Q: The target is a DUF1801 domain-containing protein from Desulfotomaculum sp.

Target sequence: MYTKLIIDTLETLNTFDQIVVQIDQISSELRGRYMIFKARVLLLDGTNLRIYRAWKDGLEVVYNYYWLDQNNQLIIGWDNSHEVKGISTSPHHKHMGKQNIRVASDEITLANILNVIRDKILKS

Starting nanobody, numbered sequentially: QVQLVESGGGLVQSGDSLRLSCTASGRTSSIDLMGWYRQAPGKRRELVADISRDGETNYADSVKGRFTISRDNTKDTVYLQMNSLKPEDTAVYYCNAFVLSENVDYWGKGTQVTVSS

This is the structural model for those sequences.
Amino acid sequence: MYTKLIIDTLETLNTFDQIVVQIDQISSELRGRYMIFKARVLLLDGTNLRIYRAWKDGLEVVYNYYWLDQNNQLIIGWDNSHEVKGISTSPHHKHMGKQNIRVASDEITLANILNVIRDKILKS
Amino acid sequence: QVQLVESGGGLVQSGDSLRLSCTASGRTSSIDLMGWYRQAPGKRRELVADISRDGETNYADSVKGRFTISRDNTKDTVYLQMNSLKPEDTAVYYCNAFVLSENVDYWGKGTQVTVSS
């Protein structure tokens, strides 16, 4: 069951091979009914995406997708790990810039987040 | 931050029972799992039992039917009732709290359980 969730995550990354150079630091762990997956994605422009996903009984309950520059400073972070006051999509939100400004986000799937990253990388 | 305090360890004879307690303090609302691990000399720390916030339990095969984990959410406390203790249950027992959103474990200092034959 959980093997499929991990494979689906990796298959999604592989559909973005135009910008994905390497997937490493892959780990997974079963803790009680939680399946936890982590990976690092090296991107074409030298930036990286840190992935943390967790499922309970096959349902995603936590995601953190943090896009980092070459010095591992935050560009954009997407997560649902806590409620954020004043944001209509809470708990879904994203973190913008080095000041970690939190704003609303409709980009709640890995594929949508990768589309955002791809567009920014290819347009720069 | 989460702090964990264990109690209830000791020296007992084979066939006896013990009850361990662990109380969490600090940011306890973020804790998703609490449980007990044990480590015997020369061995790796191993899961004994854990319990989720909604009461779902998981046990190591070696303790099923003998140990029972429970929790009191109003006191942020978990209990391990250990029945029919065997010498191979001898270990330091550590309380653990896991916060899923941070992927972080918190550990108690441990309590010794010694089972003589």
């Amino acid at each position: 069951m959980y093997t499929k969730l991990i494979i689906d995550t990796l298959e999604t990354l592989n559909t973005f091979d135009q910008i994905v150079v390497q997937i490493d630091q892959i780990s997974s762990e079963l803790r009680g009914r939680y399946m936890i997956f982590k990976a690092r994605v090296l991107l074409l422009d030298g930036t990286n995406l840190r992935i943390y996903r967790a499922w309970k009984d096959g349902l995603e309950v936590v995601y953190n997708y943090y896009w980092l520059d070459q010095n591992n400073q935050l560009i954009i972070g997407w997560d649902n790990s806590h409620e954020v006051k004043g944001i209509s999509t809470s708990p879904h939100h994203k973190h913008m810039g080095k000041q970690n400004i939190r704003v609303a986000s409709d980009e709640i799937t890995l594929a949508n987040i990768l589309n955002v990253i791809r567009d920014k990388i290819l347009k720069s | 931050q989460v702090q964990l305090v264990e109690s209830g360890g000791g020296l007992v004879q084979s066939g006896d029972s013990l009850r361990l307690s662990c109380t969490a303090s600090g940011r306890t609302s973020s804790i998703d799992l609490m449980g007990w691990y044990r480590q015997a000399p020369g061995k790796r720390r191993e899961l004994v039992a854990d319990i989720s916030r909604d009461g779902e339990t998981n046990y190591a095969d070696s303790v099923k039917g003998r140990f029972t984990i429970s929790r009191d959410n109003t006191k942020d406390t978990v209990y391990l009732q250990m029945n029919s203790l065997k010498p191979e249950d001898t270990a330091v027992y550590y309380c653990n709290a896991f916060v899923l959103s941070e992927n972080v474990d918190y550990w108690g200092k441990g309590t010794q359980v010694t089972v003589s034959s």

A: All structures and binding effects discussed here come from computer predictions, not laboratory measurements.

Q: The first round pairs two binder mutations, Asp32 to Glu in CDR1 and Ser101 to Pro in CDR3. Asp32 rests against target Tyr34, and Ser101 against target Ser81. Should this variant bind worse than the template, meaning the best design so far?

A: Yes, it is predicted to bind far worse, with no reliable docking position. Glutamate lengthens a side chain at the interface and proline restricts the loop's backbone, but this round cannot separate their effects.

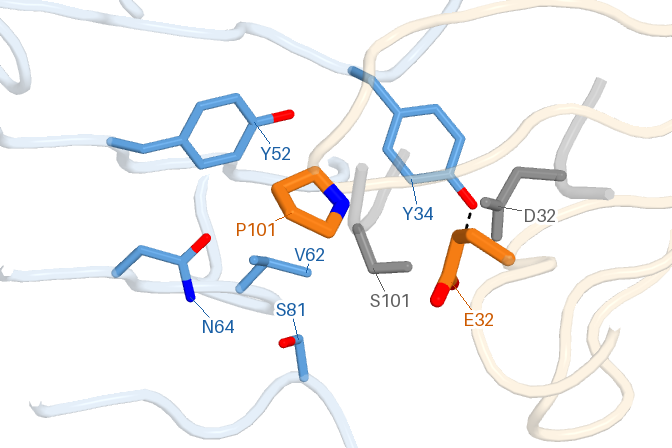
Asp32 to Glu and Ser101 to Pro near target Tyr34, Tyr52 and Ser81, with old side chains gray, new ones orange and target residues blue. These views use one predicted model apiece and draw its polar contacts as dashes; the discussion ignores those that don't recur across predictions.

Q: Binder Leu100, in CDR3, nestles among target Tyr34, Ile36, Ala54 and Val62, and its backbone hydrogen-bonds to target Tyr52. Is the interaction likely to be reinforced by Leu100 to Ser?

A: No, it is predicted to be badly undermined, and the binder's placement becomes uncertain. A small, polar serine probably cannot cover this hydrophobic patch on the target's strands.

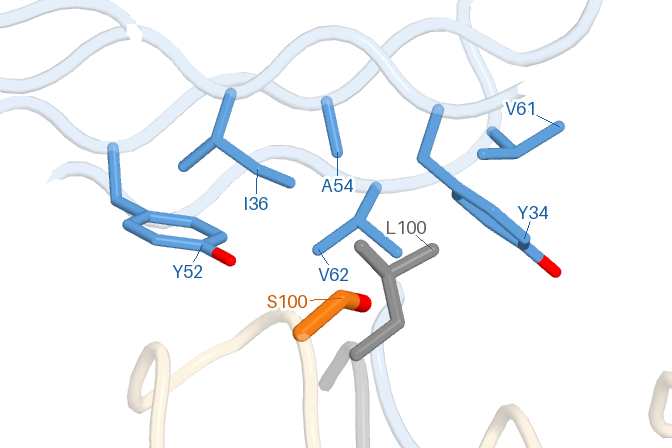
Leu100 to Ser among target Tyr34, Ile36, Ala54 and Val62.

Q: Binder Asp54, in CDR2, forms a salt bridge with target Lys56. Is binding gained or reduced with Asp54 to Leu?

A: Neither; predicted binding is about unchanged, and the template stays. Leucine only grazes the lysine, so the lost bridge seems to contribute little, as is common for charge pairs exposed to water.

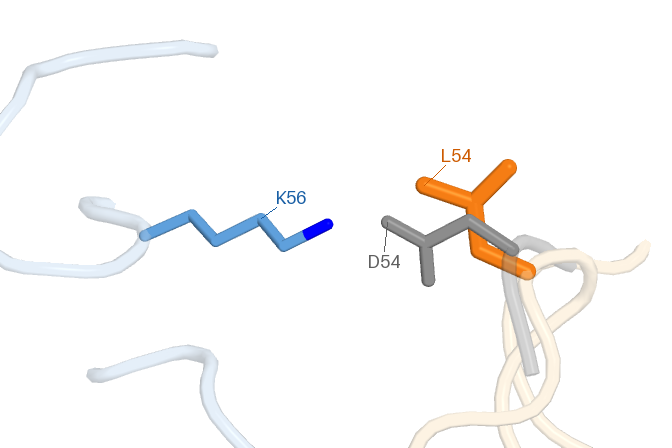
Asp54 to Leu beside target Lys56.

Q: Return to binder Leu100 and its hydrophobic patch. Does Leu100 to Ala retain, exceed or fall short of the template's binding?

A: It falls far short in the prediction, with no convincing bound arrangement. Alanine is nonpolar, so avoiding polarity is apparently not enough: the side chain probably has to reach into the patch.

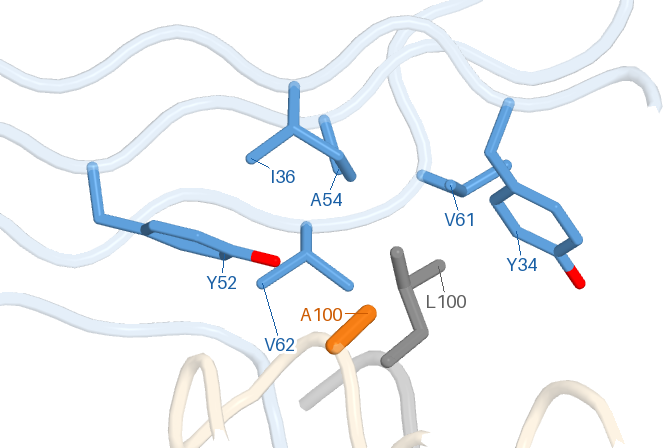
Leu100 to Ala with target Tyr34, Ile36, Ala54 and Val62.

Q: Which direction does binding move with binder Asp54 to Ser, again replacing the partner of target Lys56?

A: Nowhere; predicted binding stays about flat, and the mutation is not kept. Serine makes only marginal contact with the lysine. Two quite different neutral residues are tolerated, which suggests the charge here is dispensable.

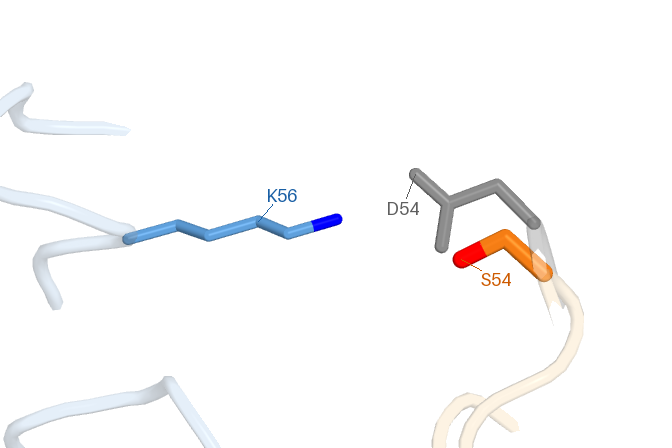
Asp54 to Ser beside target Lys56.

Q: Binder Asp50, in CDR2, has no steady contact with the target. Hypothetically, would Asp50 to His make binding worse or better?

A: Far worse, by prediction, and the complex has no dependable geometry. Direct contacts don't explain this. The bulkier ring might disturb neighboring binder residues, or the negative charge might matter near a basic target surface.

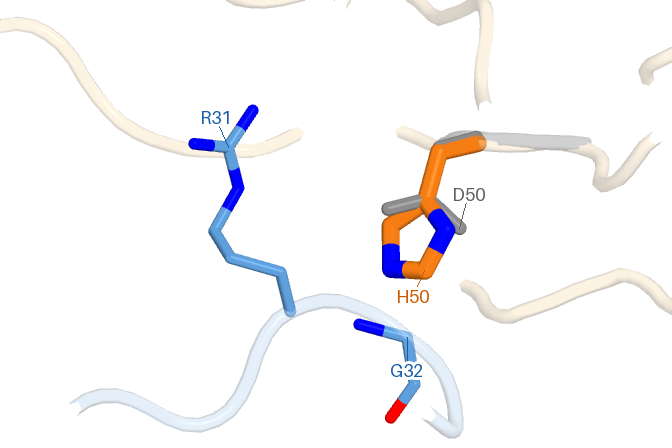
Asp50 to His, laid onto the template's pose, near target Arg31 and Gly32.

Q: Should binder Leu100 to Phe, which puts an aromatic ring where leucine meets target Tyr34, Ile36, Ala54 and Val62, bind worse than the template?

A: Yes, far worse in the model, which cannot place the binder with confidence. Phenylalanine is amply hydrophobic, but larger and flatter. Taken with serine and alanine, this suggests the site selects for leucine's size and branched shape.

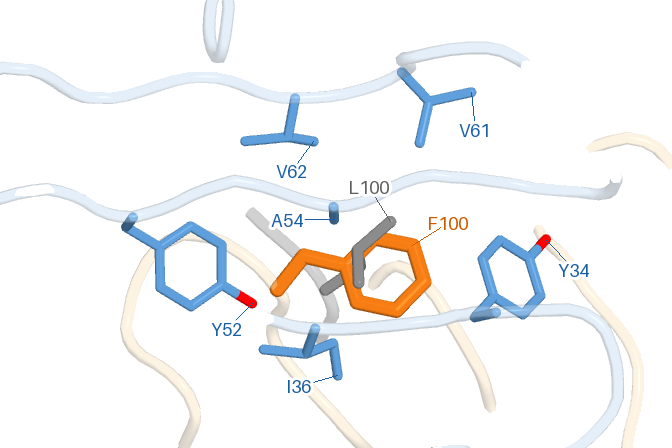
Leu100 to Phe among target Tyr34, Ile36, Ala54 and Val62.

Q: Besides its side-chain packing, binder Leu100 has that backbone hydrogen bond to target Tyr52. Is the interaction likely to be reinforced by Leu100 to Gly?

A: No, the prediction is that it is severely undermined, leaving no settled binding mode. Glycine could still make a backbone bond in principle, but it offers nothing to bury and probably loosens the loop.

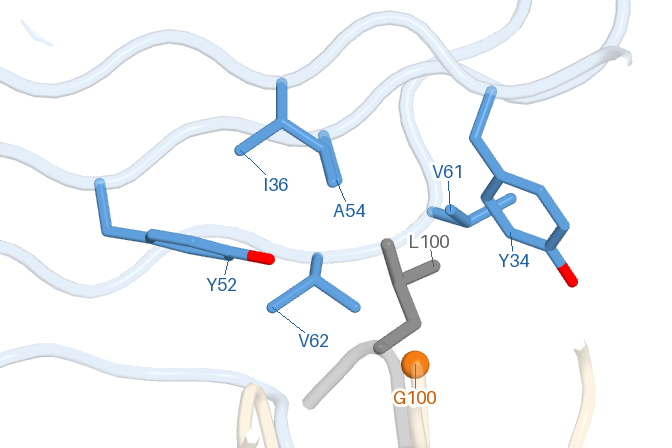
Leu100 to Gly with target Tyr34, Ile36, Tyr52 and Val62.

Q: Binder Asp32 lies against target Tyr34. Is binding gained or reduced with Asp32 to Met alone?

A: Greatly reduced, according to the prediction, and the docking is unresolved. Methionine often sits well against aromatic rings, but here it may be too long or too nonpolar for the spot.

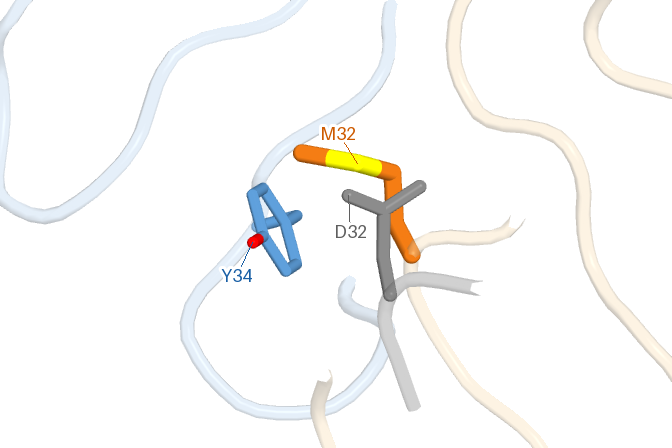
Asp32 to Met beside target Tyr34.

Q: Next door in CDR1, binder Leu33 touches target Arg31 and Tyr34. Does Leu33 to Phe retain, exceed or fall short of the template's binding?

A: It is predicted to fall plainly short, with no trustworthy orientation on the target. The rigid ring may crowd a space that leucine fits, though one substitution is thin evidence.

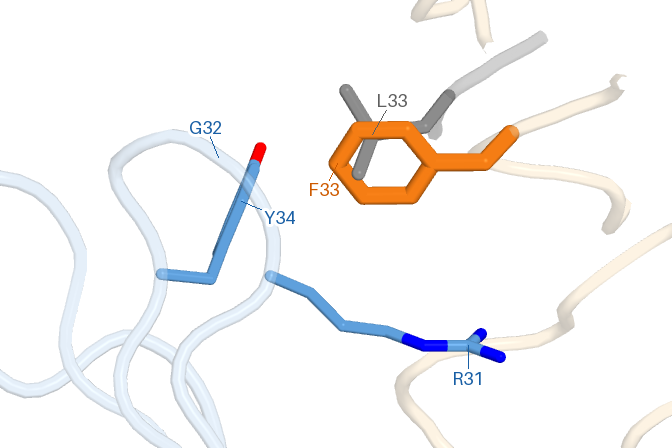
Leu33 to Phe near target Arg31, Gly32 and Tyr34.

Q: In CDR3, binder Phe98 leans on target Arg31 and Ile36, while binder Asp105 forms a salt bridge with that arginine. Which direction does binding move with Phe98 to Thr plus Asp105 to Pro?

A: Steeply downward in the prediction, and no clear complex emerges. The pair removes both an aromatic surface and a countercharge from the arginine, and proline may distort the loop. Neither mutation can be singled out.

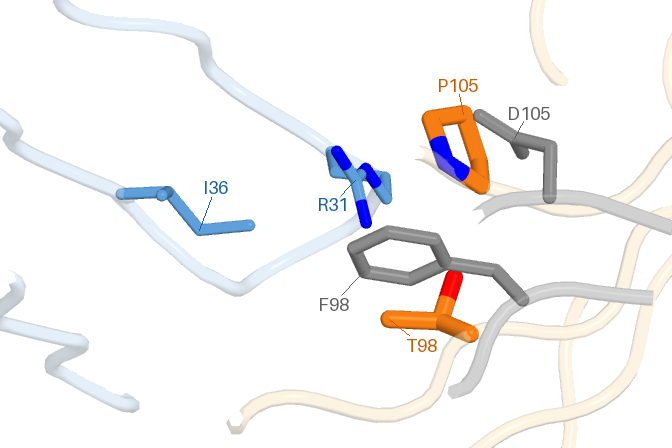
Phe98 to Thr and Asp105 to Pro near target Arg31 and Ile36.

Q: Binder Asn103, also in CDR3, sits against target Tyr52. Hypothetically, would Asn103 to Asp make binding worse or better?

A: Better, the model predicts, and this becomes the template. Asp103 keeps the tyrosine contact and adds a salt bridge to target Lys38. Aspartate has nearly the shape of asparagine, so it probably gains a charge partner without upsetting the packing.

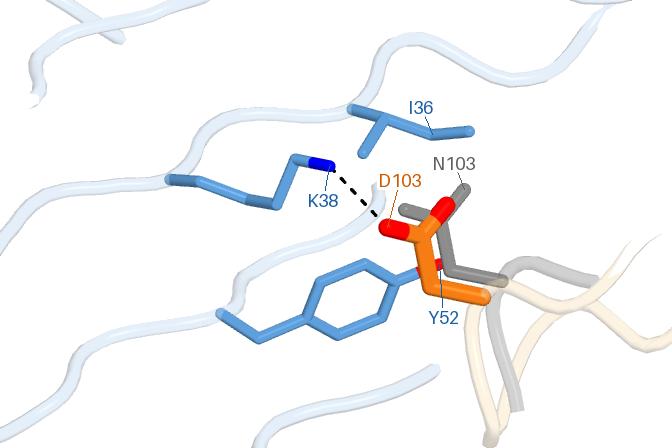
Asn103 to Asp with target Ile36, Lys38 and Tyr52.

Q: Binder Asp32 still meets target Tyr34. Should Asp32 to Leu bind worse than this new template?

A: Yes, it is expected to bind far worse, and its position on the target is ill defined. Leucine branches like aspartate but is bulkier and nonpolar. As with methionine, a hydrophobic side chain seems unsuited here despite the nearby ring.

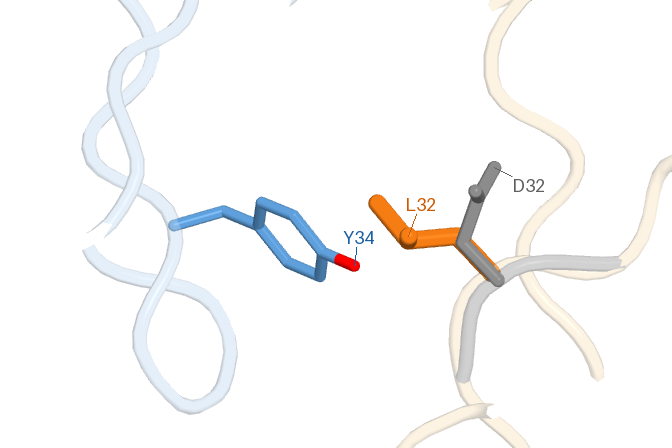
Asp32 to Leu, laid onto the template's pose, beside target Tyr34.

Q: At that same contact with target Tyr34, is the interaction likely to be reinforced by binder Asp32 to Ser?

A: Yes, it is predicted to be reinforced, and Ser32 joins Asp103 in the template. Serine keeps the tyrosine contact and adds no new partner, so contacts alone don't explain the gain. A small, neutral, polar group may fit without the cost of partly burying a charge. That reading also suits the poor results with methionine, leucine and the glutamate-containing pair.

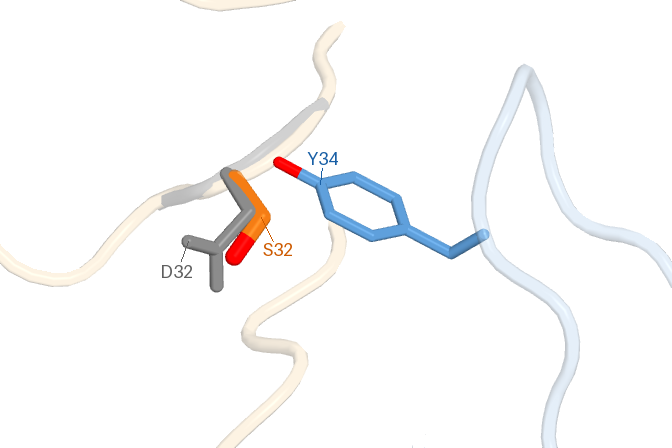
Asp32 to Ser beside target Tyr34.

Q: In the template, binder Glu102 in CDR3 hydrogen-bonds to His82 on a target loop. Is binding gained or reduced with Glu102 to Leu?

A: Neither; computed binding is about the same, so Glu102 stays. Leucine makes no lasting contact with the target, which suggests the hydrogen bond is peripheral and adds little.

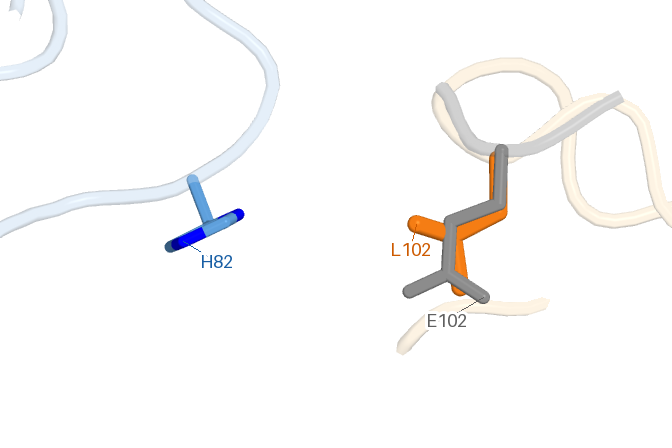
Glu102 to Leu near target His82.

Q: Binder Asp105 pairs with target Arg31. Does Asp105 to Phe retain, exceed or fall short of the template's binding?

A: It falls far short, by prediction, and the binder finds no definite seat. Rings can stack on arginine, but that apparently cannot substitute here. Both variants lacking Asp105 fare poorly, which is consistent with an important salt bridge, although added bulk or altered loop shape could contribute.

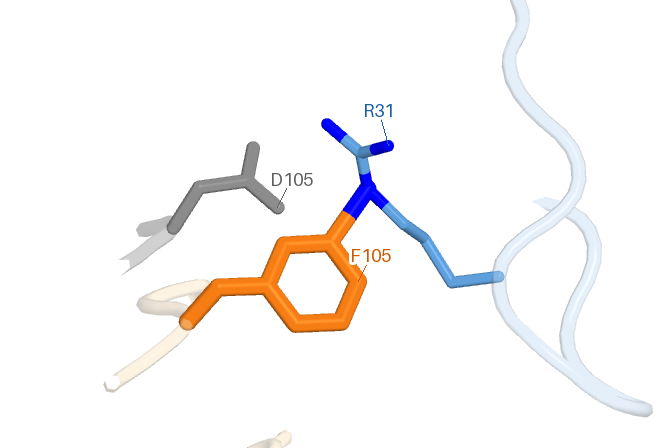
Asp105 to Phe beside target Arg31.

Q: In CDR2, binder Ser52 has no steady target contact. Binder Glu56 lies against target Arg33 and forms salt bridges with it and target Lys56, but is also close to the like-charged target Asp57. Which direction does binding move with Ser52 to Asp plus Glu56 to Asn?

A: Upward in the prediction, and both mutations enter the template. Asp52 now bridges to target Lys56, while Asn56 keeps the packing against target Arg33 but gives up both salt bridges. Relocating the negative charge may satisfy the lysine while easing repulsion from target Asp57. Neither mutation appears alone, so the credit belongs to the pair.

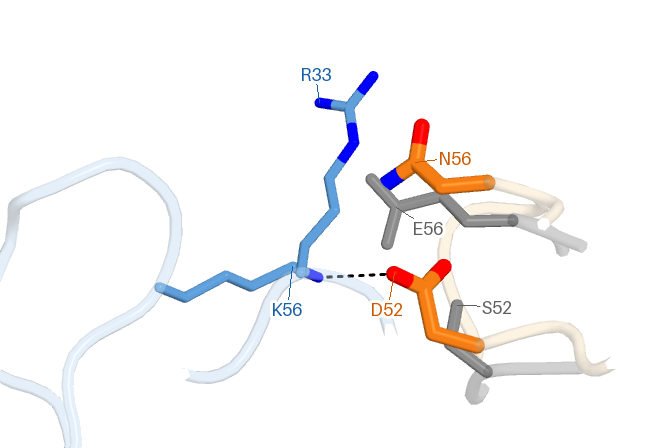
Ser52 to Asp and Glu56 to Asn with target Arg33 and Lys56.

Q: Binder Asp54 now shares target Lys56 with binder Asp52. Hypothetically, would Asp54 to Trp make binding worse or better?

A: Far worse, as modelled, with no credible docked arrangement. Leucine and serine are tolerated here on the earlier template, so tryptophan's bulk is a likelier cause than the lost charge, though the surrounding loop has also changed.

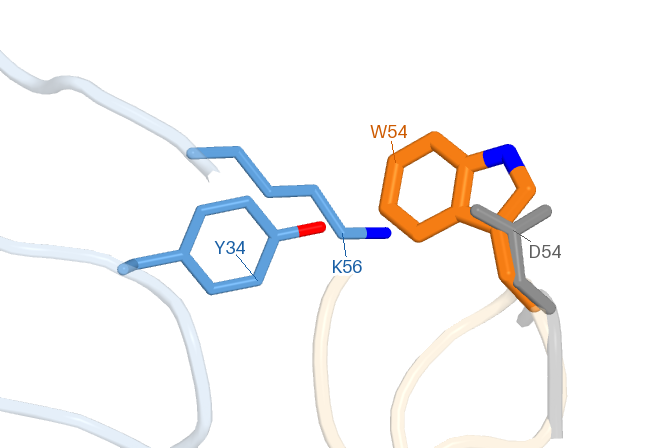
Asp54 to Trp, laid onto the template's pose, near target Tyr34 and Lys56.

Q: Which design is best overall?

A: The one carrying Asp32 to Ser, Ser52 to Asp, Glu56 to Asn and Asn103 to Asp. It is predicted to bind far better than the starting nanobody, with moderate confidence in the modelled interface.

Final sequence: QVQLVESGGGLVQSGDSLRLSCTASGRTSSISLMGWYRQAPGKRRELVADIDRDGNTNYADSVKGRFTISRDNTKDTVYLQMNSLKPEDTAVYYCNAFVLSEDVDYWGKGTQVTVSS

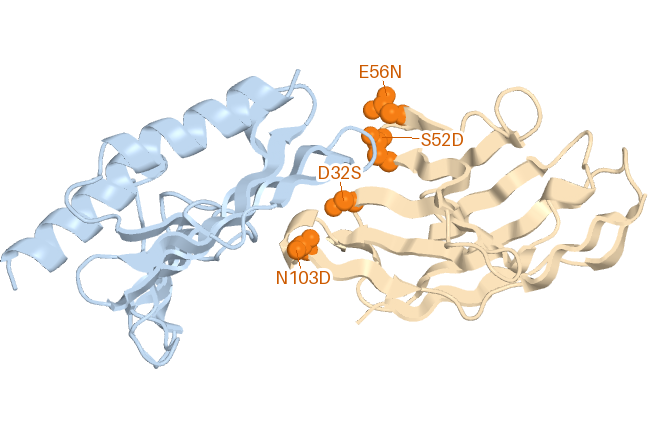
The whole final complex, with the target pale blue, the binder pale orange and side chains that differ from the start as orange spheres.

Q: What does this target want from a binder?

A: The predictions favor a closely fitted hydrophobic center with well-placed acids around it. Binder Leu100 anchors that center on target Tyr34, Ile36, Ala54 and Val62, and smaller or aromatic replacements all fare badly. Binder Leu33 and Phe98 pack against target Arg31, which also hydrogen-bonds to binder Asn96, although the evidence is clearest for Leu100.

Among the charges, the predictions favor binder Asp105 facing target Arg31, binder Asp103 facing target Lys38, and binder Asp52 facing target Lys56 in combination with a neutral Asn56. Binder position 32 does best with a small, polar serine against target Tyr34.

The salt bridge from binder Asp54 and the hydrogen bond from binder Glu102 appear expendable. The predictions argue against hydrophobic side chains at binder position 32, large rings at 33, 54, 100 or 105, and histidine in place of Asp50, even though that aspartate makes no steady contact with the target.